User: The target is a bacterial DUF1398 domain-containing protein.

Target sequence: MESKIVADAARATLDGSIPFSEVVRRLLETGVEYYHVDYVALQKTYYSASGEVIKTPIHYDDLPSVASEFNLEKLRAAIFDSQQNGQHYRDFTKRAMNAGVQGYIAFLRGKRVTYWGRGGDQHIEWFPGAKPQNA

Starting minibinder sequence: SREMTPAERREIERLLRRARRLLDRAERRIERLARRGPSPEIERAAREVRRLKNKLGWLFLDLLDPVDVDKLLRDAREHFRFARDFERQVAAMP

The predicted pose of the binder on its target:
């Protein structure tokens, strides 16, 4: 897992310069198995299968507080716009926090993202084409 | 859960590579038009090319480890048609 590749992918996400599918491709190629986005700590943490860890900051300003109530409808609308309407990651971040998302884990090998609220509510969003028929 | 045949893999790869070329061409034209001045139409086209490129990326990733071969075939064919139609629309922008 190369720190420069991880840091570059993290910055490109924050800059809105590449789509999430390209972020996933780059991170998989350098050996990232999953990563955590913590909107309260403003930090991303990347993990390899061999136990390597890389931390990168989320250096956005002017973010809202994470809403106390988890609003699945607002979260799904924000996800839809990122997938279908080219939404910049800064806008997704604000909308996710307003929907009560305190953080999420992108499971690259597991082909899904799990979002959490402040009370432990969660939502699983499968990568396009990855959802098992019985899940 | 069935295995992808070599012929199916070749077809999907060809469709996705052609979609990529079409979307890259459309993106370059949108960038040229944007340099002449922003407009709501150009901004909508810029969002659409980002959306189509993101979906293309997911299809390439799915091809590496396919979950549902029949769905991937349908999606690749559909995406090629969308990319082709979009490139034609962008090419016609004055």
């Amino acid at each position: 897992m190369e720190s420069k590749i991880v840091a570059d992918a993290a910055r490109a996400t924050l800059d809105g310069s590449i789509p999430f599918s390209e972020v996933v491709r780059r991170l998989l190629e350098t050996g990232v198995e999953y990563y955590h986005v913590d909107y309260v700590a403003l930090q991303k943490t990347y993990y390899s299968a061999s136990g390597e860890v890389i931390k990168t900051p989320i250096h956005y300003d002017d973010l809202p507080s994470v809403a106390s109530e988890f609003n699945l409808e607002k979260l799904r609308a924000a996800i839809f716009d990122s997938q279908q309407n080219g939404q910049h990651y800064r806008d997704f971040t604000k909308r996710a926090m307003n929907a009560g998302v305190q953080g999420y884990i992108a499971f690259l090998r597991g082909k899904r993202v799990t979002y959490w609220g402040r009370g432990g509510d969660q939502h699983i969003e499968w990568f396009p084409g990855a959802k098992p028929q019985n899940a | 859960s069935r295995e992808m045949t070599p012929a199916e893999r070749r077809e999907i790869e060809r469709l996705l590579r052609r979609a990529r070329r079409l979307l890259d061409r459309a993106e370059r034209r949108i960038e040229r038009l944007a340099r002449r001045g922003p407009s709501p139409e150009i901004e909508r086209a810029a969002r659409e090319v980002r959306r189509l490129k993101n979906k293309l990326g997911w299809l390439f990733l799915d091809l590496l480890d396919p979950v549902d071969v029949d769905k991937l075939l349908r999606d690749a064919r559909e995406h090629f048609r969308f990319a082709r139609d979009f490139e034609r629309q962008v090419a016609a922008m004055p």

Expert: The structures and binding effects discussed here are computed rather than measured, so they may be mistaken.

User: What does G57A do to the binder?

Expert: G57A is expected to hurt. This position in the binder's second helix only grazes target S21, as either glycine or alanine. Elsewhere, binder N54 loses contact with target P19, and binder D65 loses its salt bridge to target K111. Even a methyl group may be enough to shift how the helix sits. G57 stays.

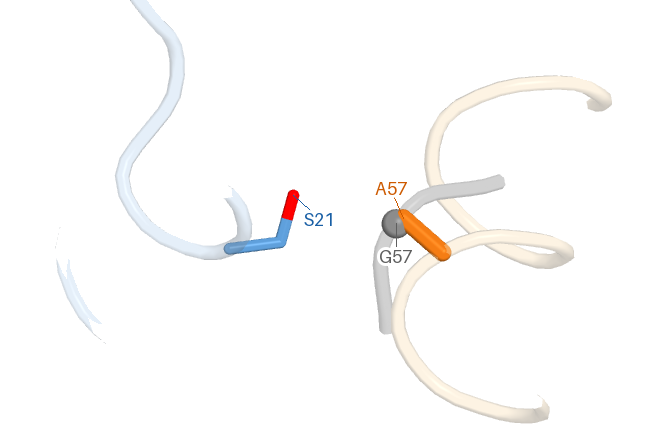
G57A beside target S21, with the old side chain in gray, the new one in orange and the target in blue. Only one of the repeated predictions is pictured each time, with dashes for its possible hydrogen bonds; some don't hold up in repeat predictions, and the text doesn't count them.

User: What about R50F together with F60M?

Expert: The pair is predicted to be beneficial, and both mutations enter the working design. In the second helix, R50 only brushes target G86, whereas F50 rests against both P19 and G86 of the target. A flat ring plausibly suits a proline and the exposed backbone of a glycine. Neither F60 nor M60 keeps a contact with the target, while binder N54 gains a hydrogen bond to the backbone of target Q83. This mutant alone cannot divide the credit between the mutations.

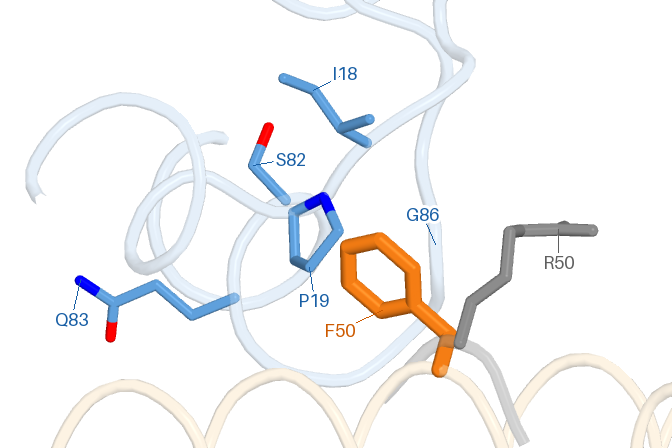
R50F with target I18, P19, S82, Q83 and G86.

User: How does G57D fare?

Expert: The prediction is deleterious, so glycine remains. Aspartate makes no more than glancing contact with target S21. Binder F50 and N54 both come away from target P19, and the N54 backbone loses its hydrogen bond to target S21, although F50 picks up target Q84. As with alanine, a side chain here seems to disturb its neighbors.

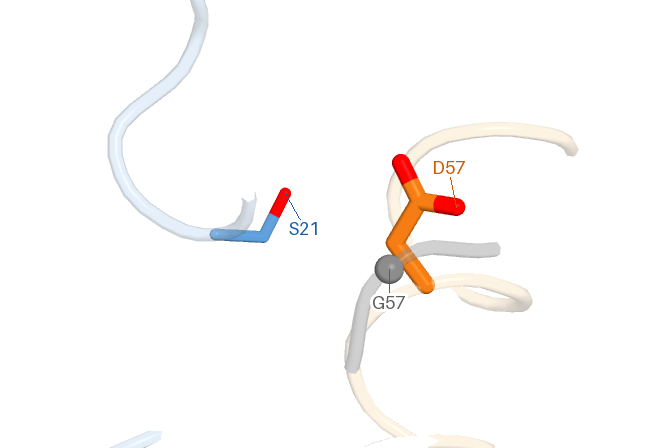
G57D beside target S21.

User: And F50H combined with W58K?

Expert: Together they are expected to hurt severely, and neither is kept. The mutant cannot be placed reliably on the target, so its contacts are unknown. It gives up F50, which lies against target P19 and G86, and W58, a second-helix residue that covers target F20, S21, V24, F127 and P128. A charged lysine seems ill suited to that largely nonpolar patch, but either mutation could contribute.

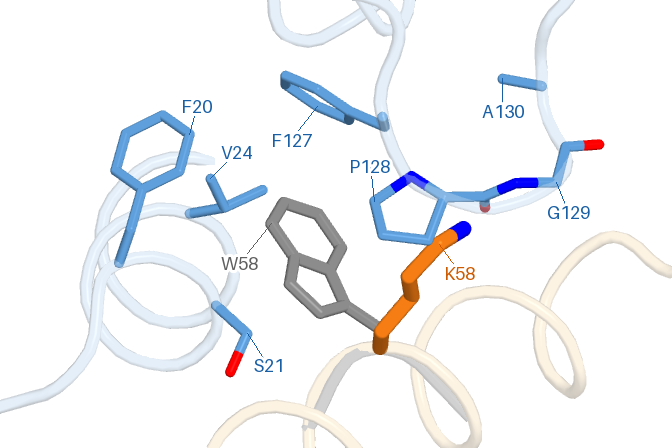
W58K, with the mutant laid onto the earlier design's pose, among target F20, S21, V24, F127, P128, G129 and A130.

User: What happens with L61V?

Expert: L61V is expected to help and joins the working design. Like leucine, valine sits in the second helix against target V24 and R25, so the visible differences lie elsewhere. Binder F50 reaches target Q84, binder R51 hydrogen-bonds to that residue's backbone, and binder M60 meets target R25, while binder N54 loses its bond to the target S21 backbone. Valine may let the helix settle differently while keeping the nonpolar contact.

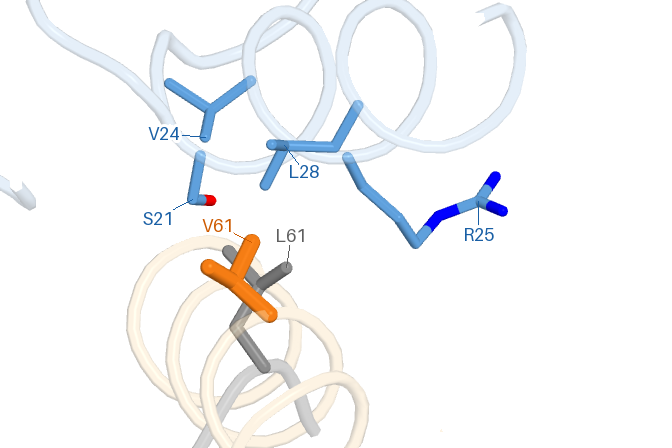
L61V with target S21, V24, R25 and L28.

User: What if F50R comes with V67D?

Expert: This combination is predicted to be neutral, and the working design stays as it is. R50 gives up the ring's contacts with target P19, Q84 and G86, and binder R51 and N54 lose hydrogen bonds to target Q84 and S21, respectively. In the loop after the second helix, D67 keeps valine's contact with target K111 and adds a salt bridge to it. The gain may offset the loss, though the two effects are not separated.

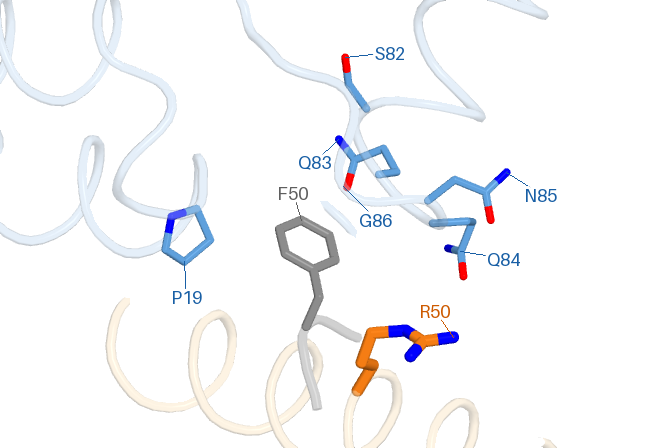
F50R with target P19, S82, Q83, Q84, N85 and G86.

User: How about L64E?

Expert: Little change is expected, and L64 is retained. Near the end of the second helix, leucine leans on target L28 and E29, while glutamate finds no lasting partner. Binder N54 gains a hydrogen bond to target Q83, and binder V67 leaves target K111. The leucine's contacts appear to be dispensable.

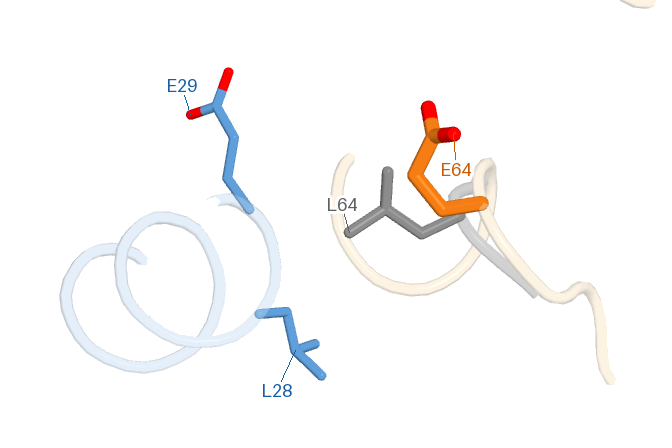
L64E beside target L28 and E29.

User: What is the effect of W58H?

Expert: It is predicted to be strongly deleterious, so W58 stays. With histidine, no trustworthy binding arrangement emerges. This time the mutation is alone, which shows how much the prediction depends on tryptophan. A smaller, more polar ring presumably cannot cover the target surface formed by F20, S21, V24, F127 and P128.

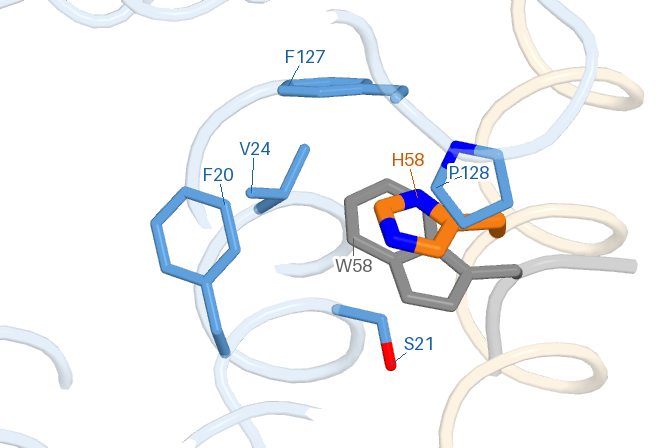
W58H among target F20, S21, V24, F127 and P128.

User: What does F50M do?

Expert: F50M is expected to hurt and is set aside. Methionine holds none of the ring's contacts with target P19, Q84 and G86. Binder R51 also loses its bond to the target Q84 backbone, and binder D65 its hydrogen bond to target K111. A flexible nonpolar chain is apparently no substitute for a rigid, flat face.

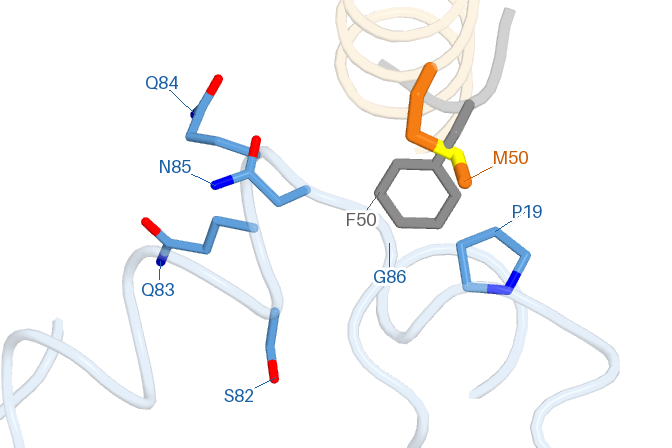
F50M with target P19, S82, Q83, Q84, N85 and G86.

User: And R51E?

Expert: The charge reversal is predicted to be deleterious, so arginine is kept. From the second helix, R51 lies along target Q84 and hydrogen-bonds to its backbone, whereas glutamate only skims that residue. Glutamate is shorter and cannot donate a hydrogen bond to a backbone carbonyl, which probably explains the loss.

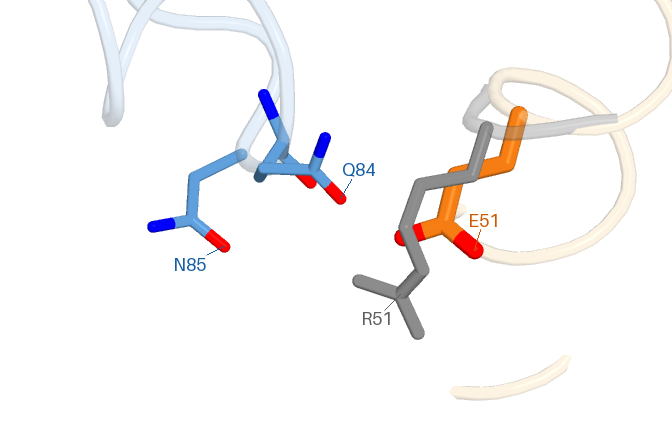
R51E beside target Q84 and N85.

User: How does N54F turn out?

Expert: It is expected to hurt, and N54 remains. In the second helix, asparagine touches target P19 and hydrogen-bonds to target S21 and the Q83 backbone. Phenylalanine contacts target P19, F20 and Q83, but keeps only the bond from its own backbone to S21. Binder D65 also parts from target K111. The extra nonpolar contact seems not to repay the lost side-chain hydrogen bonds.

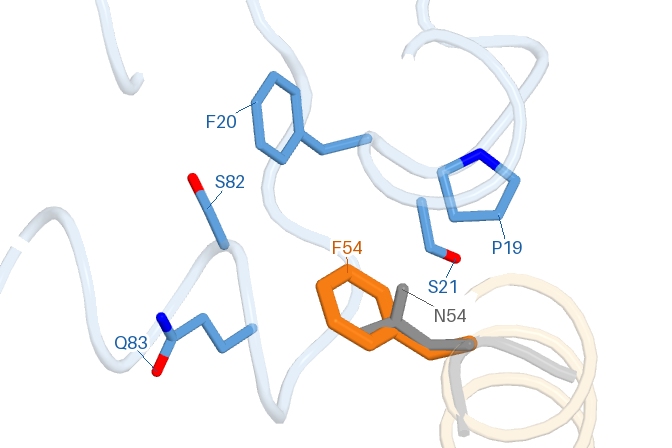
N54F with target P19, F20, S21, S82 and Q83.

User: What about V61Y?

Expert: The predicted effect is neutral, so the working design keeps valine. Tyrosine holds on to target V24, trades target R25 for L28, K111 and F127, and hydrogen-bonds to the backbone of target L108. Meanwhile binder L64 loses target L28, and binder N54 and D65 lose hydrogen bonds to target Q83 and K111, respectively. There is evidently room for a large ring, but its gains may be cancelled by those of its neighbors' contacts that it disrupts.

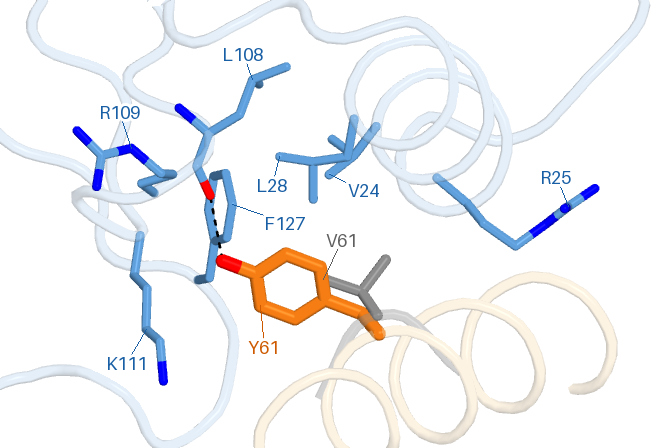
V61Y with target V24, R25, L28, L108, R109, K111 and F127.

User: What happens with W58F?

Expert: W58F is predicted to be deleterious, though less so than histidine, and tryptophan stays. Phenylalanine still meets target F20, S21, F127 and P128 but no longer reaches V24. Binder R51 and N54 lose hydrogen bonds to target Q84 and S21, respectively, while binder D62 gains a salt bridge to target K111. A nonpolar ring seems enough to hold the binder in place, with the larger indole filling the site better.

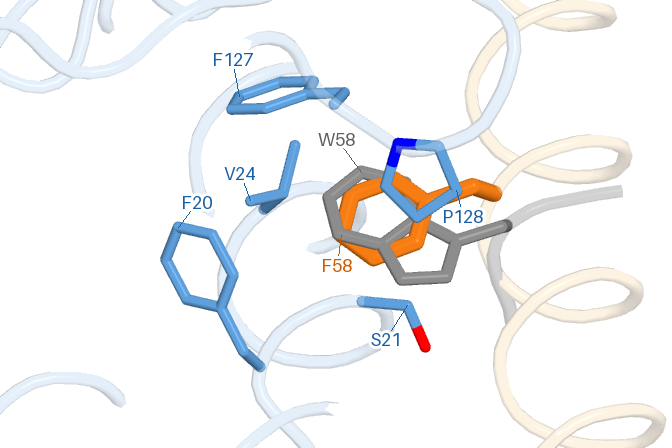
W58F among target F20, S21, V24, F127 and P128.

User: And V61S?

Expert: Serine is expected to hurt here and is not carried forward. It stays against target R25 and hydrogen-bonds to the backbone of target S21 and R25, but loses target V24. Binder D65 also detaches from target K111. Leucine, valine and tyrosine all touch V24, so that nonpolar contact may matter more than the new bonds.

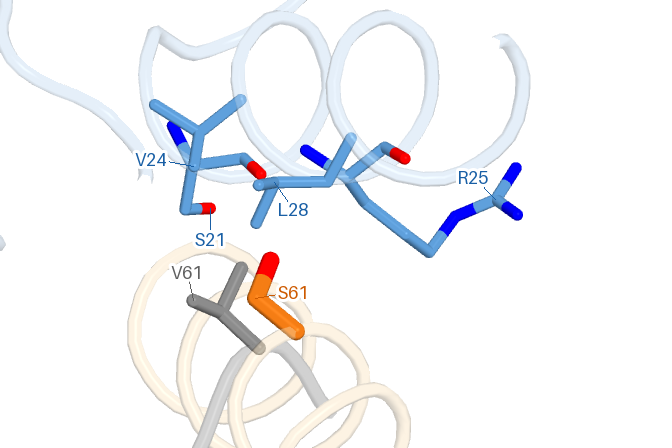
V61S with target S21, V24, R25 and L28.

User: How does F50S do?

Expert: The prediction is deleterious, leaving F50 in place. Serine, probably too short to reach, keeps no hold on target P19, Q84 or G86. Binder R51 and N54 again lose hydrogen bonds to target Q84 and S21, respectively, and a new salt bridge between binder D62 and target K111 does not make up the difference.

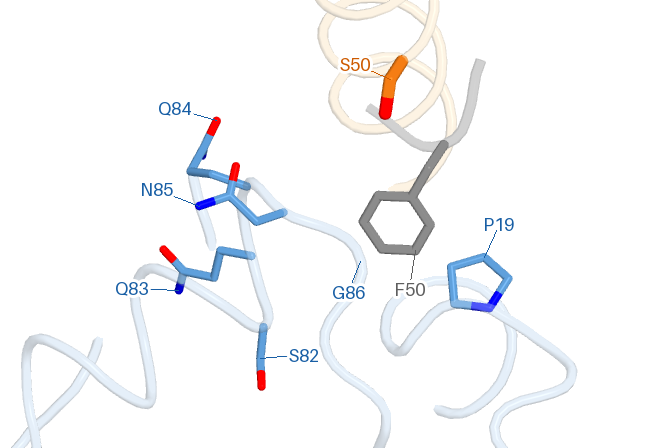
F50S with target P19, S82, Q83, Q84, N85 and G86.

User: What about F50I?

Expert: F50I is also expected to hurt, so phenylalanine is retained. Isoleucine only grazes target Q84, and binder R51 and N54 lose the same hydrogen bonds as with serine. Together with methionine, this suggests that being nonpolar is not enough: the ring's shape seems to fit the target surface and steady the neighboring bonds.

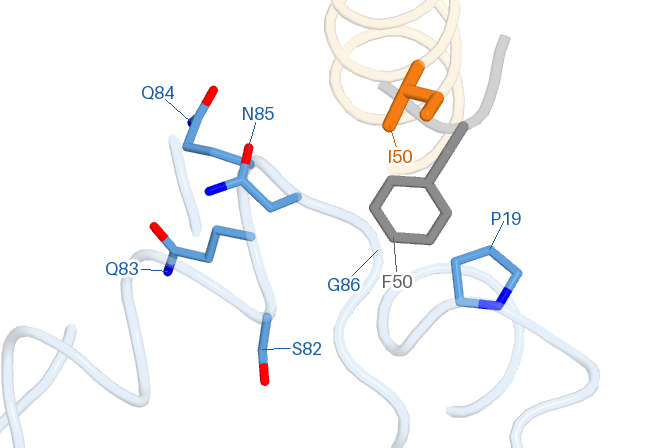
F50I with target P19, S82, Q83, Q84, N85 and G86.

User: What does D62W do?

Expert: D62W is predicted to be beneficial and becomes part of the working design. Aspartate, one helical turn beyond binder W58, has no consistent target partner, while tryptophan rests on target P128. Aromatic rings stack well against proline, so this plausibly extends the nonpolar interface. Binder R20, in the first helix, also gains a salt bridge to target E22, and binder R47 meets target N85. The improvement comes despite binder D65 losing its contacts with target K111.

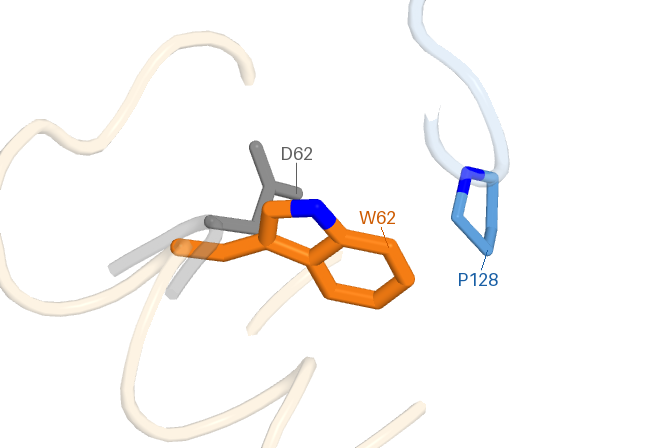
D62W beside target P128.

User: How about R47L?

Expert: R47L is expected to make no real difference, and arginine stays. Both side chains lie against target N85 from the second helix, so this contact does not seem to need a charge. Binder D65 regains its salt bridge to target K111, with no evident benefit.

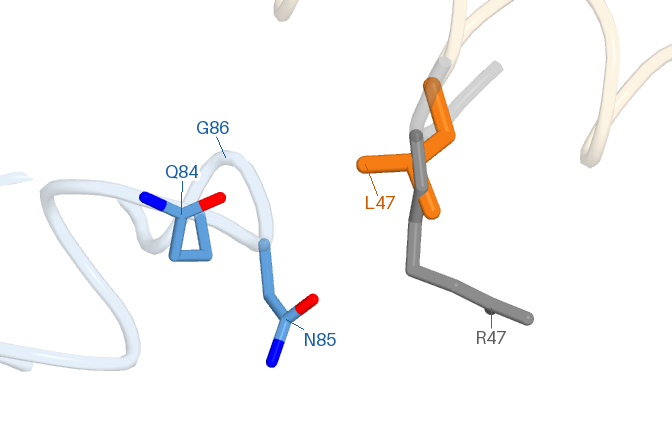
R47L with target Q84, N85 and G86.

User: And R51L together with G57N?

Expert: The two are expected to hurt, and neither is adopted. L51 touches target Q84 but cannot make arginine's hydrogen bonds to the Q84 backbone and to target N85. N57 goes beyond glycine's light touch, bonding to target S21 and contacting target E22. However, binder F50 and N54 both lose target P19, as they do with G57D. Either mutation could be responsible, since other single changes at both positions are also unfavorable.

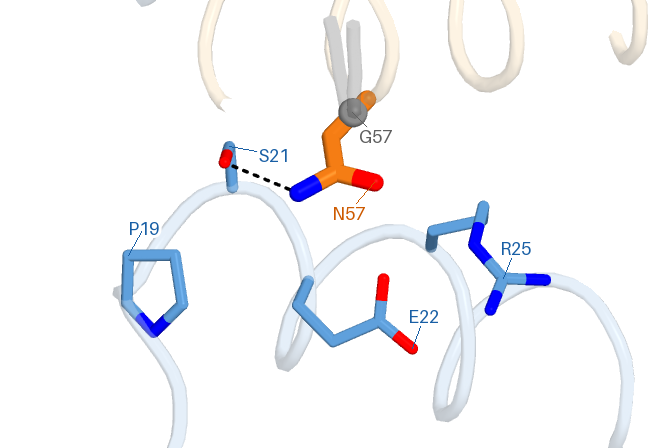
G57N with target P19, S21, E22 and R25.

User: Which design is best overall?

Expert: The working design carrying R50F, F60M, L61V and D62W is predicted to bind far better than the starting one, and its interface is modelled with confidence.

Its sequence is: SREMTPAERREIERLLRRARRLLDRAERRIERLARRGPSPEIERAAREVFRLKNKLGWLMVWLLDPVDVDKLLRDAREHFRFARDFERQVAAMP

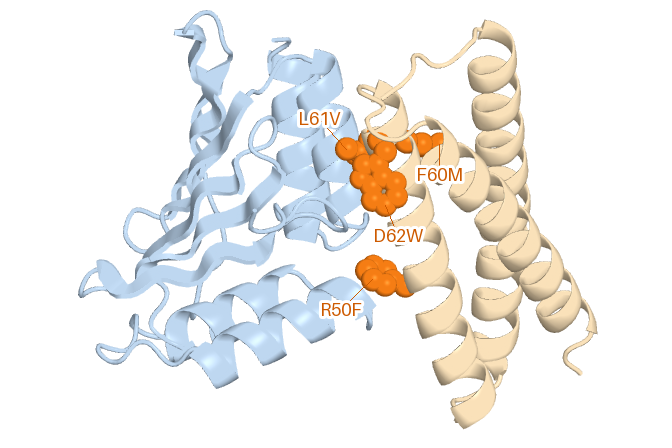
The whole final complex, with the target in pale blue, the binder in pale orange and the side chains that differ from the start as orange spheres.

User: What does this target want from a binder?

Expert: The predictions favor a helix that presents aromatic rings to nonpolar patches, with hydrogen bonds in between. Binder position 58 matters most, and prefers tryptophan over the target surface around F20, V24, F127 and P128. Phenylalanine at 50 suits target P19, Q84 and G86, and tryptophan at 62 suits target P128. Position 61 favors a side chain that reaches target V24, with valine and tyrosine doing about equally well. Between the rings, the favored choices are asparagine at 54, bonding to target S21 and Q83, arginine at 51, bonding to target Q84 and N85, and glycine at 57.

Binder positions 47 and 64 appear more tolerant, and a salt bridge to target K111 looks optional. The predictions argue against smaller or more polar residues at 58, methionine, isoleucine or serine at 50, serine at 61, an acid at 51, an added side chain at 57, and trading the hydrogen bonds of 54 for bulk.